Q: The target is a DUF5615 domain-containing protein from a Poribacteria bacterium.

Target sequence: MNKYQIRFLLDENTSHVIRDGLKRRQPEVEVRVIGSEGVPPISTKDEEILKFLEREGYILVSSNRSTMPIHLQAHLKKGRHIPGILLLRPRVSYQQIIDTLELICLASVPEDFRDQITYIPY

Starting minibinder: QRLKKLLSEKEKKRIRRTIEEHLKNAGPKELPRIERMKKNFKKLVKEMEEEEEEEEEEEEEEQ

This is the structural model for those sequences.
């Protein structure tokens, strides 16, 4: 199982505590944050973020539960695809989120999440 | 190549606990994926332990 093929992109509203906690546990996992070098800048529209995910092969981790499902639907309707979106459930601890991301990167394959929204933690 | 970092016993225990919490809390739609993750993780740990045993045997033979 190739656990190092899962790559996460966190939106700017997701705490860097989650990125740092995950990297400390699994240093080889790629975790990027919107606004850093080589990824979309802060304020990039959701539609353009989805195109970036498709082009560069990232699973998005986001708290944007209100509009991201609508934008994904439109993206798929155009015949486009994504590696996946993980939406954060409300009122969950950073620890629970980090635990779930660690499990996903060790025990899943990217195809498990293709073209769908998954709410985490489970 | 066997040079990748192995999971410590503390890390294995943490991840097993995460799996059990998810199995306890997940709805019916998520359960199949979590069960698959459980199976995948057991396989990963078994493979790591087998590589560790082979490495120890090779070091003893180099004497």
């Amino acid at each position: 199982m190739n656990k190092y093929q899962i790559r996460f992109l966190l939106d700017e509203n997701t705490s860097h505590v989650i990125r740092d906690g995950l990297k400390r546990r699994q240093p080889e996992v790629e975790v990027r944050v919107i606004g850093s070098e080589g990824v979309p800048p802060i304020s990039t529209k959701d539609e353009e973020i989805l195109k970036f995910l498709e082009r560069e092969g990232y699973i998005l981790v986001s708290s944007n539960r209100s509009t991201m499902p609508i934008h994904l639907q439109a993206h798929l309707k155009k015949g486009r695809h994504i590696p996946g979106i993980l939406l954060l459930r409300p009122r969950v601890s950073y620890q629970q989120i980090i635990d779930t991301l660690e499990l996903i990167c060790l025990a899943s394959v990217p195809e498990d999440f293709r073209d769908q929204i998954t709410y985490i933690p489970y | 190549q066997r040079l990748k970092k192995l999971l410590s016993e503390k890390e294995k225990k943490r991840i097993r606990r995460t799996i059990e919490e998810h199995l306890k809390n997940a709805g019916p739609k998520e359960l199949p994926r979590i069960e698959r993750m459980k199976k995948n993780f057991k396989k990963l740990v078994k493979e790591m332990e087998e590589e560790e045993e082979e490495e120890e045997e090779e070091e003893e033979e180099e004497q």

A: All structures and binding effects here come from computation, not measurement.

Q: In the binder, Ile19 on helix 1 packs against target Leu103, loop residue Ala26 grazes target Tyr122, and Ile34 on helix 2 rests on that tyrosine. Does Ile19Gly with Ala26Gln and Ile34Leu bind better?

A: No, predicted binding is far worse, with no reliable pose. Glycine removes a hydrophobic contact and may weaken the helix. The starting design remains the baseline.

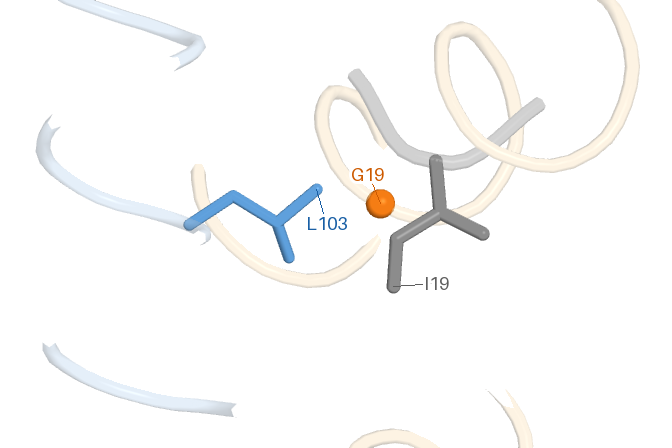
Ile19Gly beside target Leu103, with the old side chain gray, the new orange and target residues blue. These views use one predicted model apiece and draw its polar contacts as dashes; the text goes by what most predictions agree on, which may be fewer bonds.

Q: On binder helix 2, Glu30 touches target Tyr122, Arg36 pairs with target Asp112, and Met37 contacts target Leu103, Ala107 and Tyr122. Characterise Glu30Ala, Arg36Leu and Met37Leu together.

A: Neutral: predicted binding is about unchanged, so the baseline stays. Ala30 and Leu37 keep those contacts. The Asp112 salt bridge and some hydrogen bonds from binder Arg33 disappear, suggesting they are dispensable here.

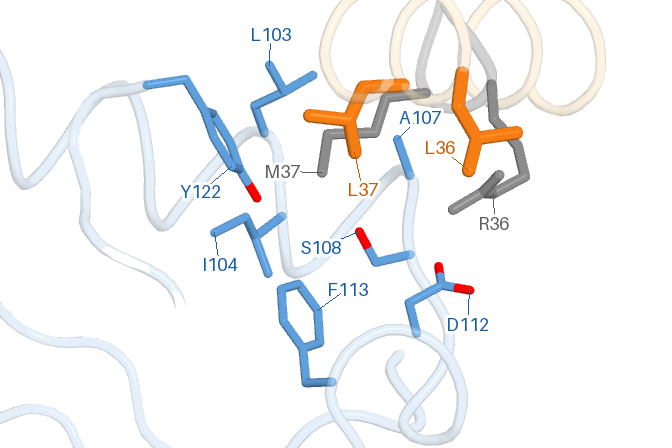
Met37Leu and Arg36Leu near target Leu103, Ala107, Asp112 and Tyr122.

Q: Binder Ile15 touches target Glu102 and Leu106, while Glu35 has no steady partner. Binder Arg33 packs against target Phe113 and hydrogen-bonds to Asp112's backbone, Gln116, Thr118 and Tyr122. What is the binding consequence of Ile15Val, Arg33Met and Glu35Lys?

A: Essentially none is predicted, and nothing is kept. Val15 loses Leu106, Lys35 stays unengaged, and Met33 lies against Phe113 and Tyr122. Aromatic packing may offset the lost hydrogen bonds.

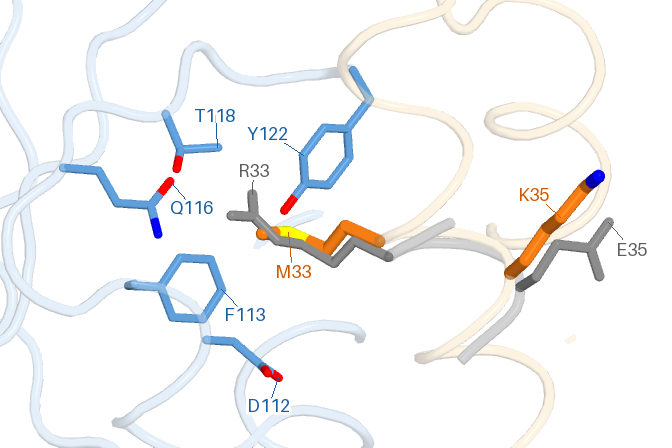
Arg33Met and Glu35Lys, with target Asp112, Phe113 and Tyr122.

Q: Binder Glu11 brushes target Arg25, Glu30 touches target Tyr122, and Arg33 has its hydrogen-bond network. Do Glu11Asp, Glu30Asp and Arg33Met enhance affinity over the baseline?

A: Yes, predicted affinity is enhanced, and all three enter the baseline. Asp30 keeps Tyr122 and gains a salt bridge with target Arg89. Met33 packs against target Asp112, Phe113 and Tyr122, Asp11 has no steady contact, and binder Lys4 meets target Lys3. The bridge plausibly helps, though no substitution is isolated.

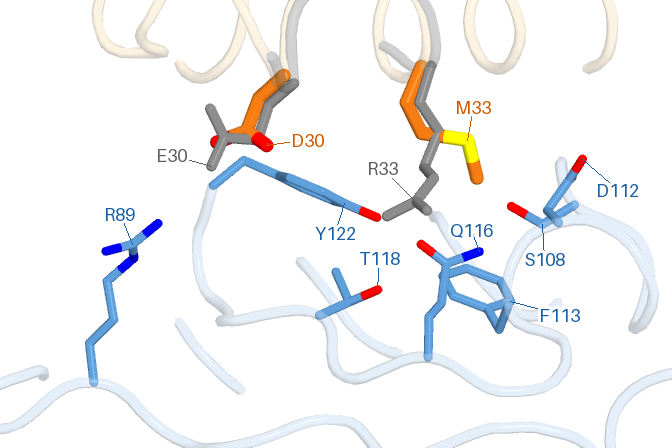
Arg33Met and Glu30Asp near target Arg89, Phe113 and Tyr122.

Q: Binder Arg14 pairs with target Glu102 beside the like-charged Arg25. Binder Ile19 touches target Leu103, and Asn40 hydrogen-bonds to target Ala107's backbone. Does Arg14Gln with Ile19Trp and Asn40Ile bind better?

A: No, it is predicted to bind far worse, without a credible pose. Glutamine lacks the charge, isoleucine lacks the hydrogen-bonding amide, and tryptophan may crowd Leu103.

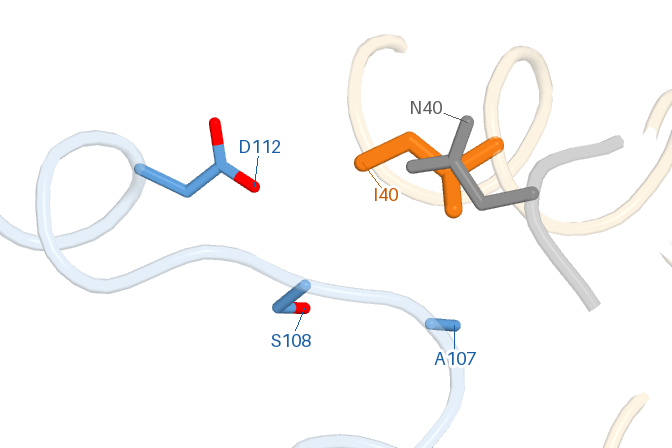
Asn40Ile near target Ala107, Ser108 and Asp112.

Q: Binder Leu7, in the N-terminal loop, skims target Gln26 and Leu106, and Asp30 pairs with target Arg89. Characterise Leu7Glu with Asp30Ile.

A: Strongly unfavourable: predicted binding suffers and the pose shifts. Glu7 has no steady partner, and Ile30 keeps only target Tyr122. Losing the bridge and putting charge near Leu106 could both hurt.

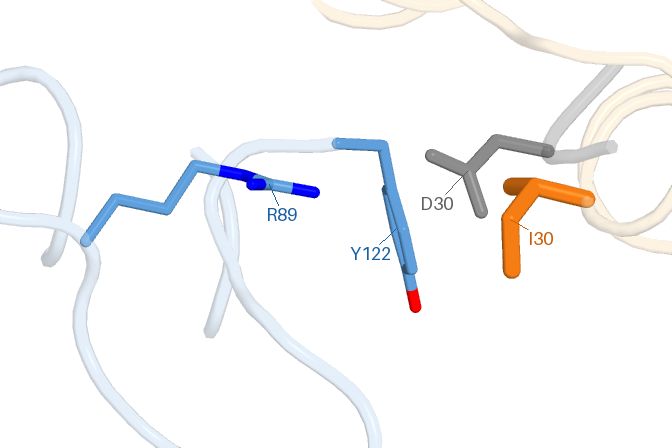
Asp30Ile with target Arg89 and Tyr122.

Q: Binder Leu3 has no steady contact, Arg14 pairs with target Glu102, and Ile34 touches target Tyr122. What follows from Leu3Lys, Arg14Tyr and Ile34Thr?

A: A large predicted decline, with no dependable pose. Tyrosine cannot form the salt bridge, and threonine offers Tyr122 less hydrophobic surface; either might contribute.

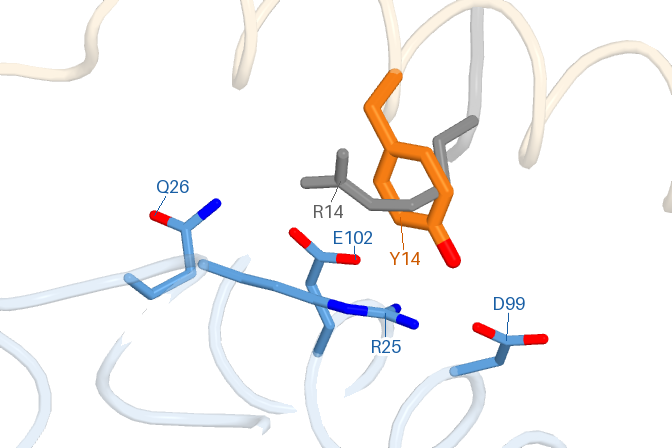
Arg14Tyr laid onto the earlier pose, near target Arg25 and Glu102.

Q: Binder Lys4 touches target Lys3, and Arg36 pairs with target Asp112. Do Lys4Glu and Arg36Tyr enhance affinity?

A: No, predicted affinity is greatly diminished. In a different pose, Glu4 is unengaged, while Tyr36 packs against target Leu103 and Tyr122 and hydrogen-bonds to Ser108. The earlier Arg36Leu mutant tolerated losing the bridge, so the ring's bulk or Glu4 seems likelier to matter.

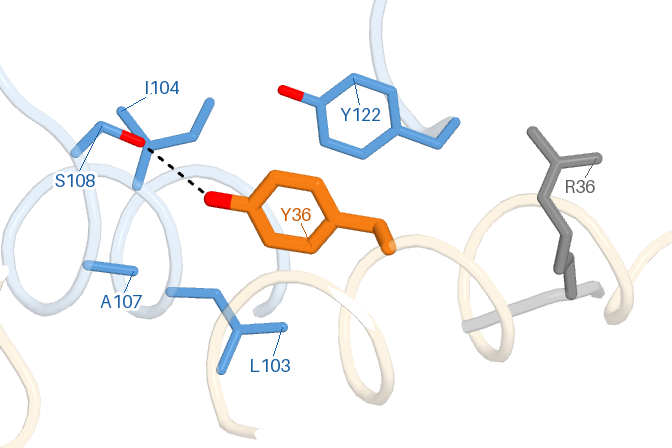
Arg36Tyr near target Leu103, Ser108 and Tyr122, with the old binder laid onto the new pose.

Q: Binder Asp30 pairs with target Arg89, and Met33 lies against target Asp112, Phe113 and Tyr122. Does Asp30Arg with Met33His bind better?

A: No, predicted binding is worse. His33 hydrogen-bonds to target Ser108, Asp112 and Tyr122, but Arg30 loses the bridge. Placing positive charge near Arg89 may outweigh those gains.

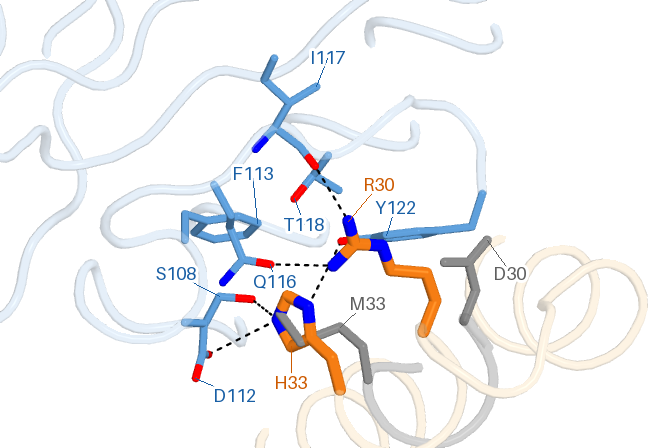
Met33His and Asp30Arg, with target Ser108, Asp112 and Tyr122.

Q: Binder Leu7 grazes target Leu106, Arg14 pairs with target Glu102, and Asn40 bonds to target Ala107. Characterise Leu7Ser, Arg14Tyr and Asn40Tyr.

A: Very unfavourable in the prediction, and no pose is trustworthy. Large rings replace polar partners on both helices, probably fitting poorly.

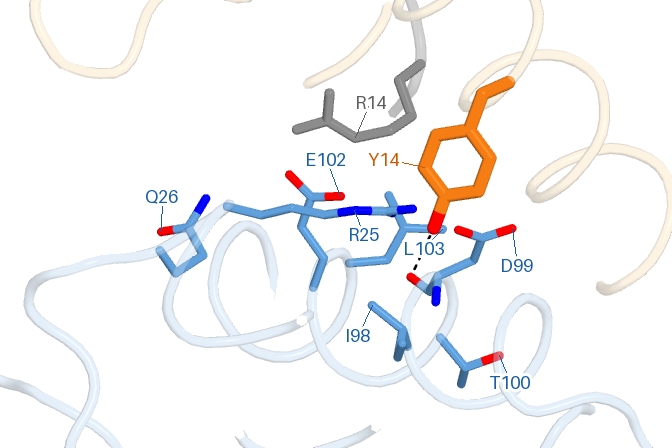
Arg14Tyr near target Arg25, Asp99 and Glu102.

Q: Binder Leu3 is unengaged, Asp30 pairs with target Arg89, and Leu44 on helix 2 touches target Leu106. What is the consequence of Leu3His, Asp30Thr and Leu44Met?

A: A predicted decline. His3 finds no partner, Met44 keeps Leu106, and Thr30 retains only target Tyr122. A neutral hydroxyl seems a poor substitute for the carboxylate.

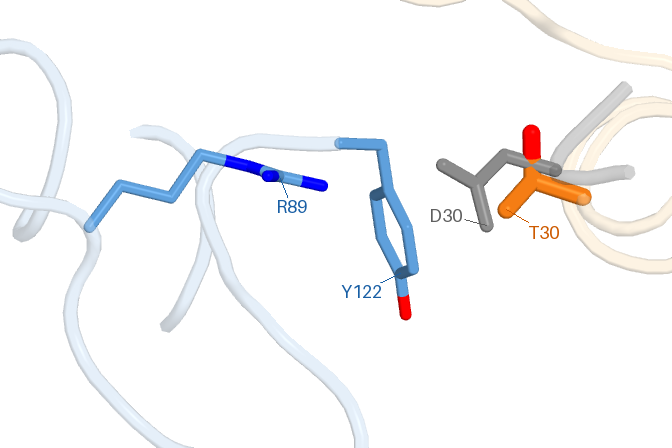
Asp30Thr with target Arg89 and Tyr122.

Q: Binder Ile19 touches target Leu103, His22 hydrogen-bonds to target Thr100, and Met33 lies by target Phe113. Do Ile19Val, His22Leu and Met33Trp enhance affinity?

A: No, predicted affinity is diminished. Val19 keeps Leu103, but Leu22 loses the hydrogen bond. Trp33 spreads across target Thr100, Ile104, Phe113, Thr118 and Ile120. The pose shifts, perhaps to accommodate it, and binder Asp30 loses target Arg89 and Tyr122.

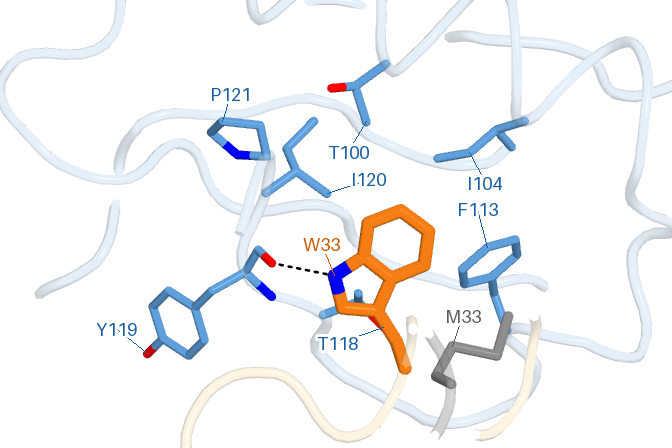
Met33Trp near target Ile104, Phe113 and Ile120, with the old binder laid onto the new pose.

Q: Binder Asp30 pairs with target Arg89, and both it and Ile34 touch target Tyr122. Does Asp30Glu with Ile34Val bind better?

A: No, it is predicted to bind worse. Both keep Tyr122, but glutamate misses Arg89, as in the starting design. Side-chain length apparently matters alongside charge, though the smaller valine may also cost something.

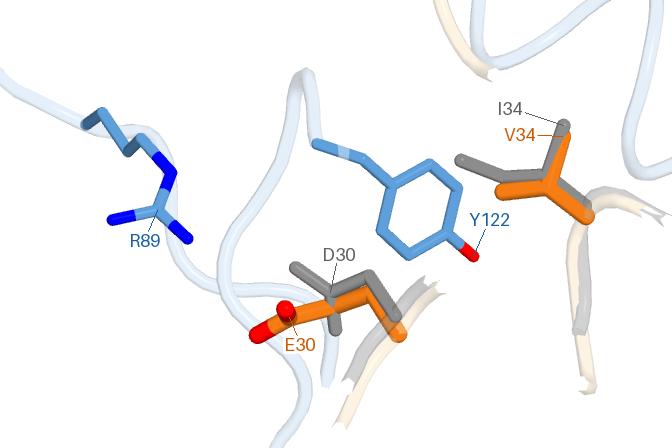
Asp30Glu and Ile34Val with target Arg89 and Tyr122.

Q: Binder Leu3 is unengaged, Leu7 brushes target Gln26 and Leu106, and Asp30 pairs with target Arg89. Characterise Leu3Tyr, Leu7His and Asp30Leu.

A: Unfavourable: predicted binding suffers. Tyr3 touches target Met1 and makes a backbone hydrogen bond to target Tyr4, while His7 has no steady contact. Leu30 keeps target Tyr122 but loses the bridge, which the loop's gains apparently cannot replace.

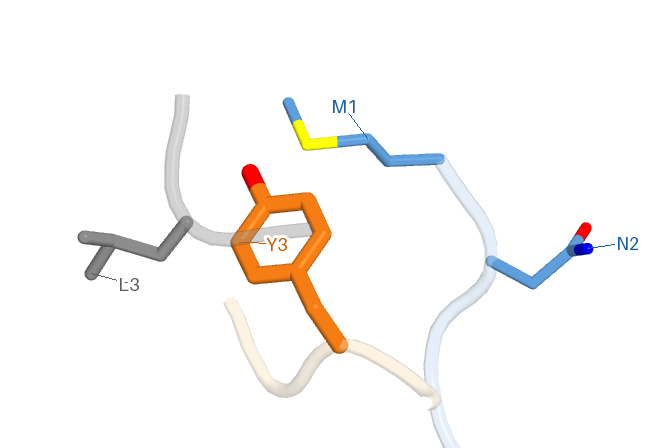
Leu3Tyr near target Met1 and Asn2, with the old binder laid onto the new pose.

Q: Binder Lys4 touches target Lys3, Arg14 pairs with target Glu102, and Ile15 packs against target Glu102 and Leu106. What follows from Lys4Glu, Arg14Tyr and Ile15Lys?

A: A steep predicted decline, with no convincing pose. Besides the missing arginine, a charged lysine probably suits Leu106 poorly.

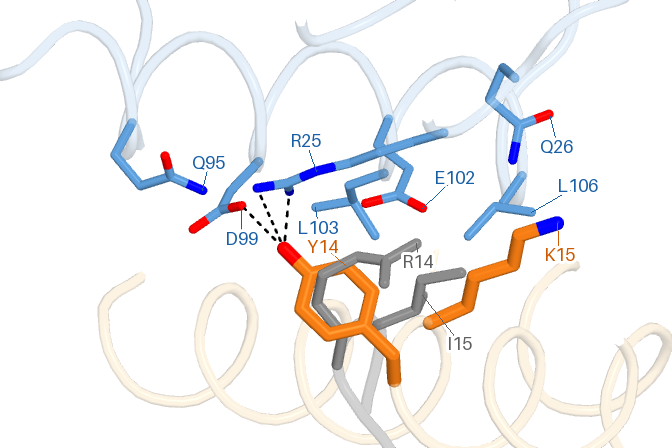
Arg14Tyr and Ile15Lys near target Arg25, Glu102 and Leu106.

Q: Binder Met33 lies by target Phe113, Met37 contacts target Leu103, Ile104, Ala107 and Tyr122, and Phe41 skims target Leu106 and Ala107. Do Met33Phe, Met37Leu and Phe41Asp enhance affinity?

A: No, predicted affinity falls sharply and the pose is undetermined. An earlier mutant tolerated Leu37, so suspicion falls on the rigid Phe33 or on Asp41, whose charge could disturb hydrophobic packing.

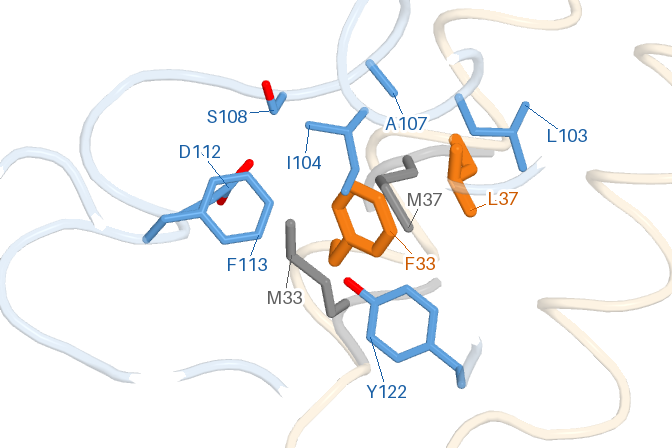
Met33Phe and Met37Leu near target Leu103, Phe113 and Tyr122.

Q: Binder Thr18 touches target Asp99 and Leu103, and Ile19 shares that leucine. Does Thr18Trp with Ile19Val bind better?

A: No, predicted binding is far worse, with no reliable pose. Val19 maintained its contact earlier, so tryptophan may be too large for position 18.

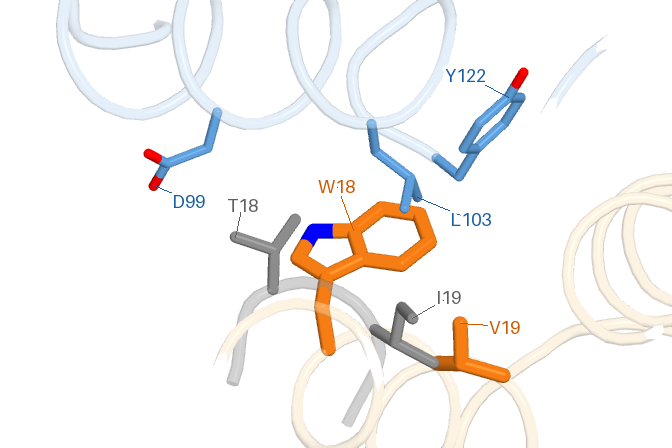
Thr18Trp and Ile19Val near target Asp99 and Leu103.

Q: Binder Thr18 rests on target Asp99 and Leu103, Arg36 pairs with target Asp112, and Asn40 bonds to target Ala107. Characterise Thr18Leu, Arg36Glu and Asn40Val.

A: Strongly unfavourable in the prediction, without a credible pose. Leu18 may crowd the contact, Glu36 may repel Asp112, and valine's side chain cannot hydrogen-bond.

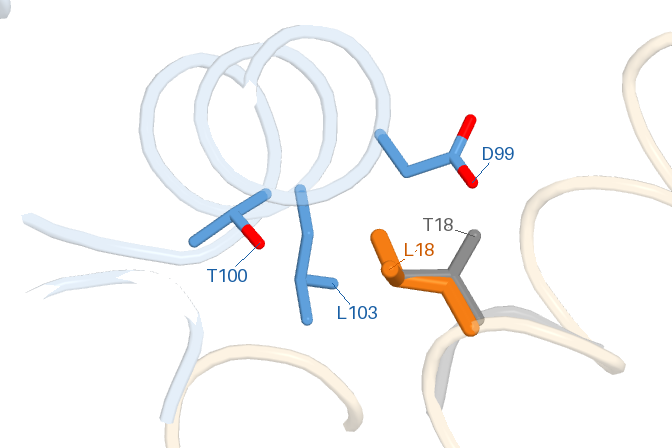
Thr18Leu laid onto the earlier pose, near target Asp99, Thr100 and Leu103.

Q: Binder loop residue Lys5 only grazes target Tyr4, Gln26, Pro27 and Glu28, and Met48 on helix 2 has no steady contact. What is the consequence of Lys5Ile and Met48Gln?

A: A predicted improvement, and both join the baseline. Ile5 packs against target Asn2, Lys3, Tyr4 and Leu106, and its backbone hydrogen-bonds to Asn2's. Binder Leu3 pairs backbones with target Tyr4 and binder Leu7 settles on Leu106, although binder Lys4 and Leu44 lose their previous contacts. Isoleucine favours extended backbones and may anchor the loop. Gln48 stays unengaged, but an indirect contribution remains possible.

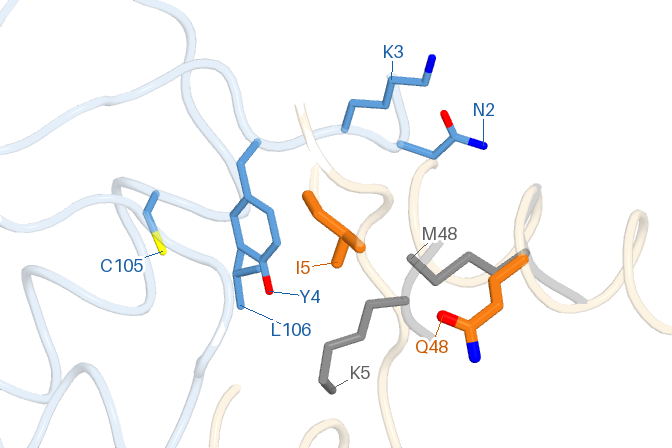
Lys5Ile and Met48Gln, with target Asn2, Tyr4 and Leu106 and the old binder laid onto the new pose.

Q: Which design is best overall?

A: The one carrying Lys5Ile, Glu11Asp, Glu30Asp, Arg33Met and Met48Gln. It is predicted to bind far better than the start, with a confidently modelled interface.

Its sequence: QRLKILLSEKDKKRIRRTIEEHLKNAGPKDLPMIERMKKNFKKLVKEQEEEEEEEEEEEEEEQ

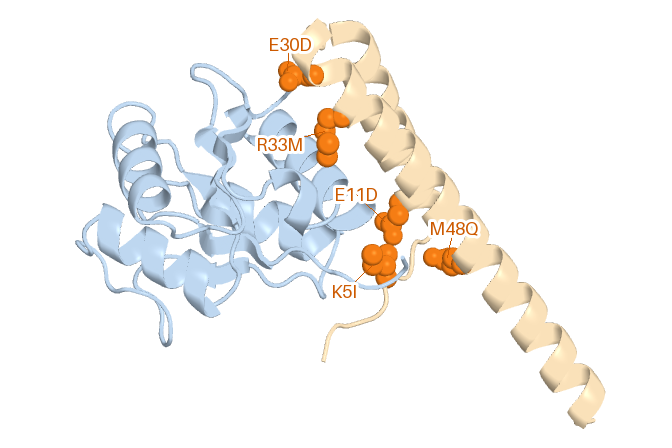
The final complex, with the target pale blue, the binder pale orange and side chains that differ from the start as orange spheres.

Q: What does this target want from a binder?

A: The predictions favour medium-sized hydrophobic side chains at binder positions 15, 19, 33, 34 and 37, covering target Leu103, Leu106, Ala107 and Tyr122. In the loop, they favour Ile5 and Leu7 against target Leu106, with backbone pairing along the target's N-terminus.

Around that surface they favour specific polar partners. Binder Asp30 is the only residue tried there that bridges to target Arg89, and every mutant replacing it fares worse. Binder Arg14 pairs with target Glu102, His22 with target Thr100, and Asn40 with target Ala107's backbone, while the compact binder Thr18 fits beside target Asp99. Binder Arg36's bridge appears less essential.

The predictions discourage bulky rings at binder positions 14, 18, 19, 33, 36 and 40, charges near target Leu106, and new contacts gained by displacing established ones. Because substitutions always come in groups, each single-position preference remains an inference.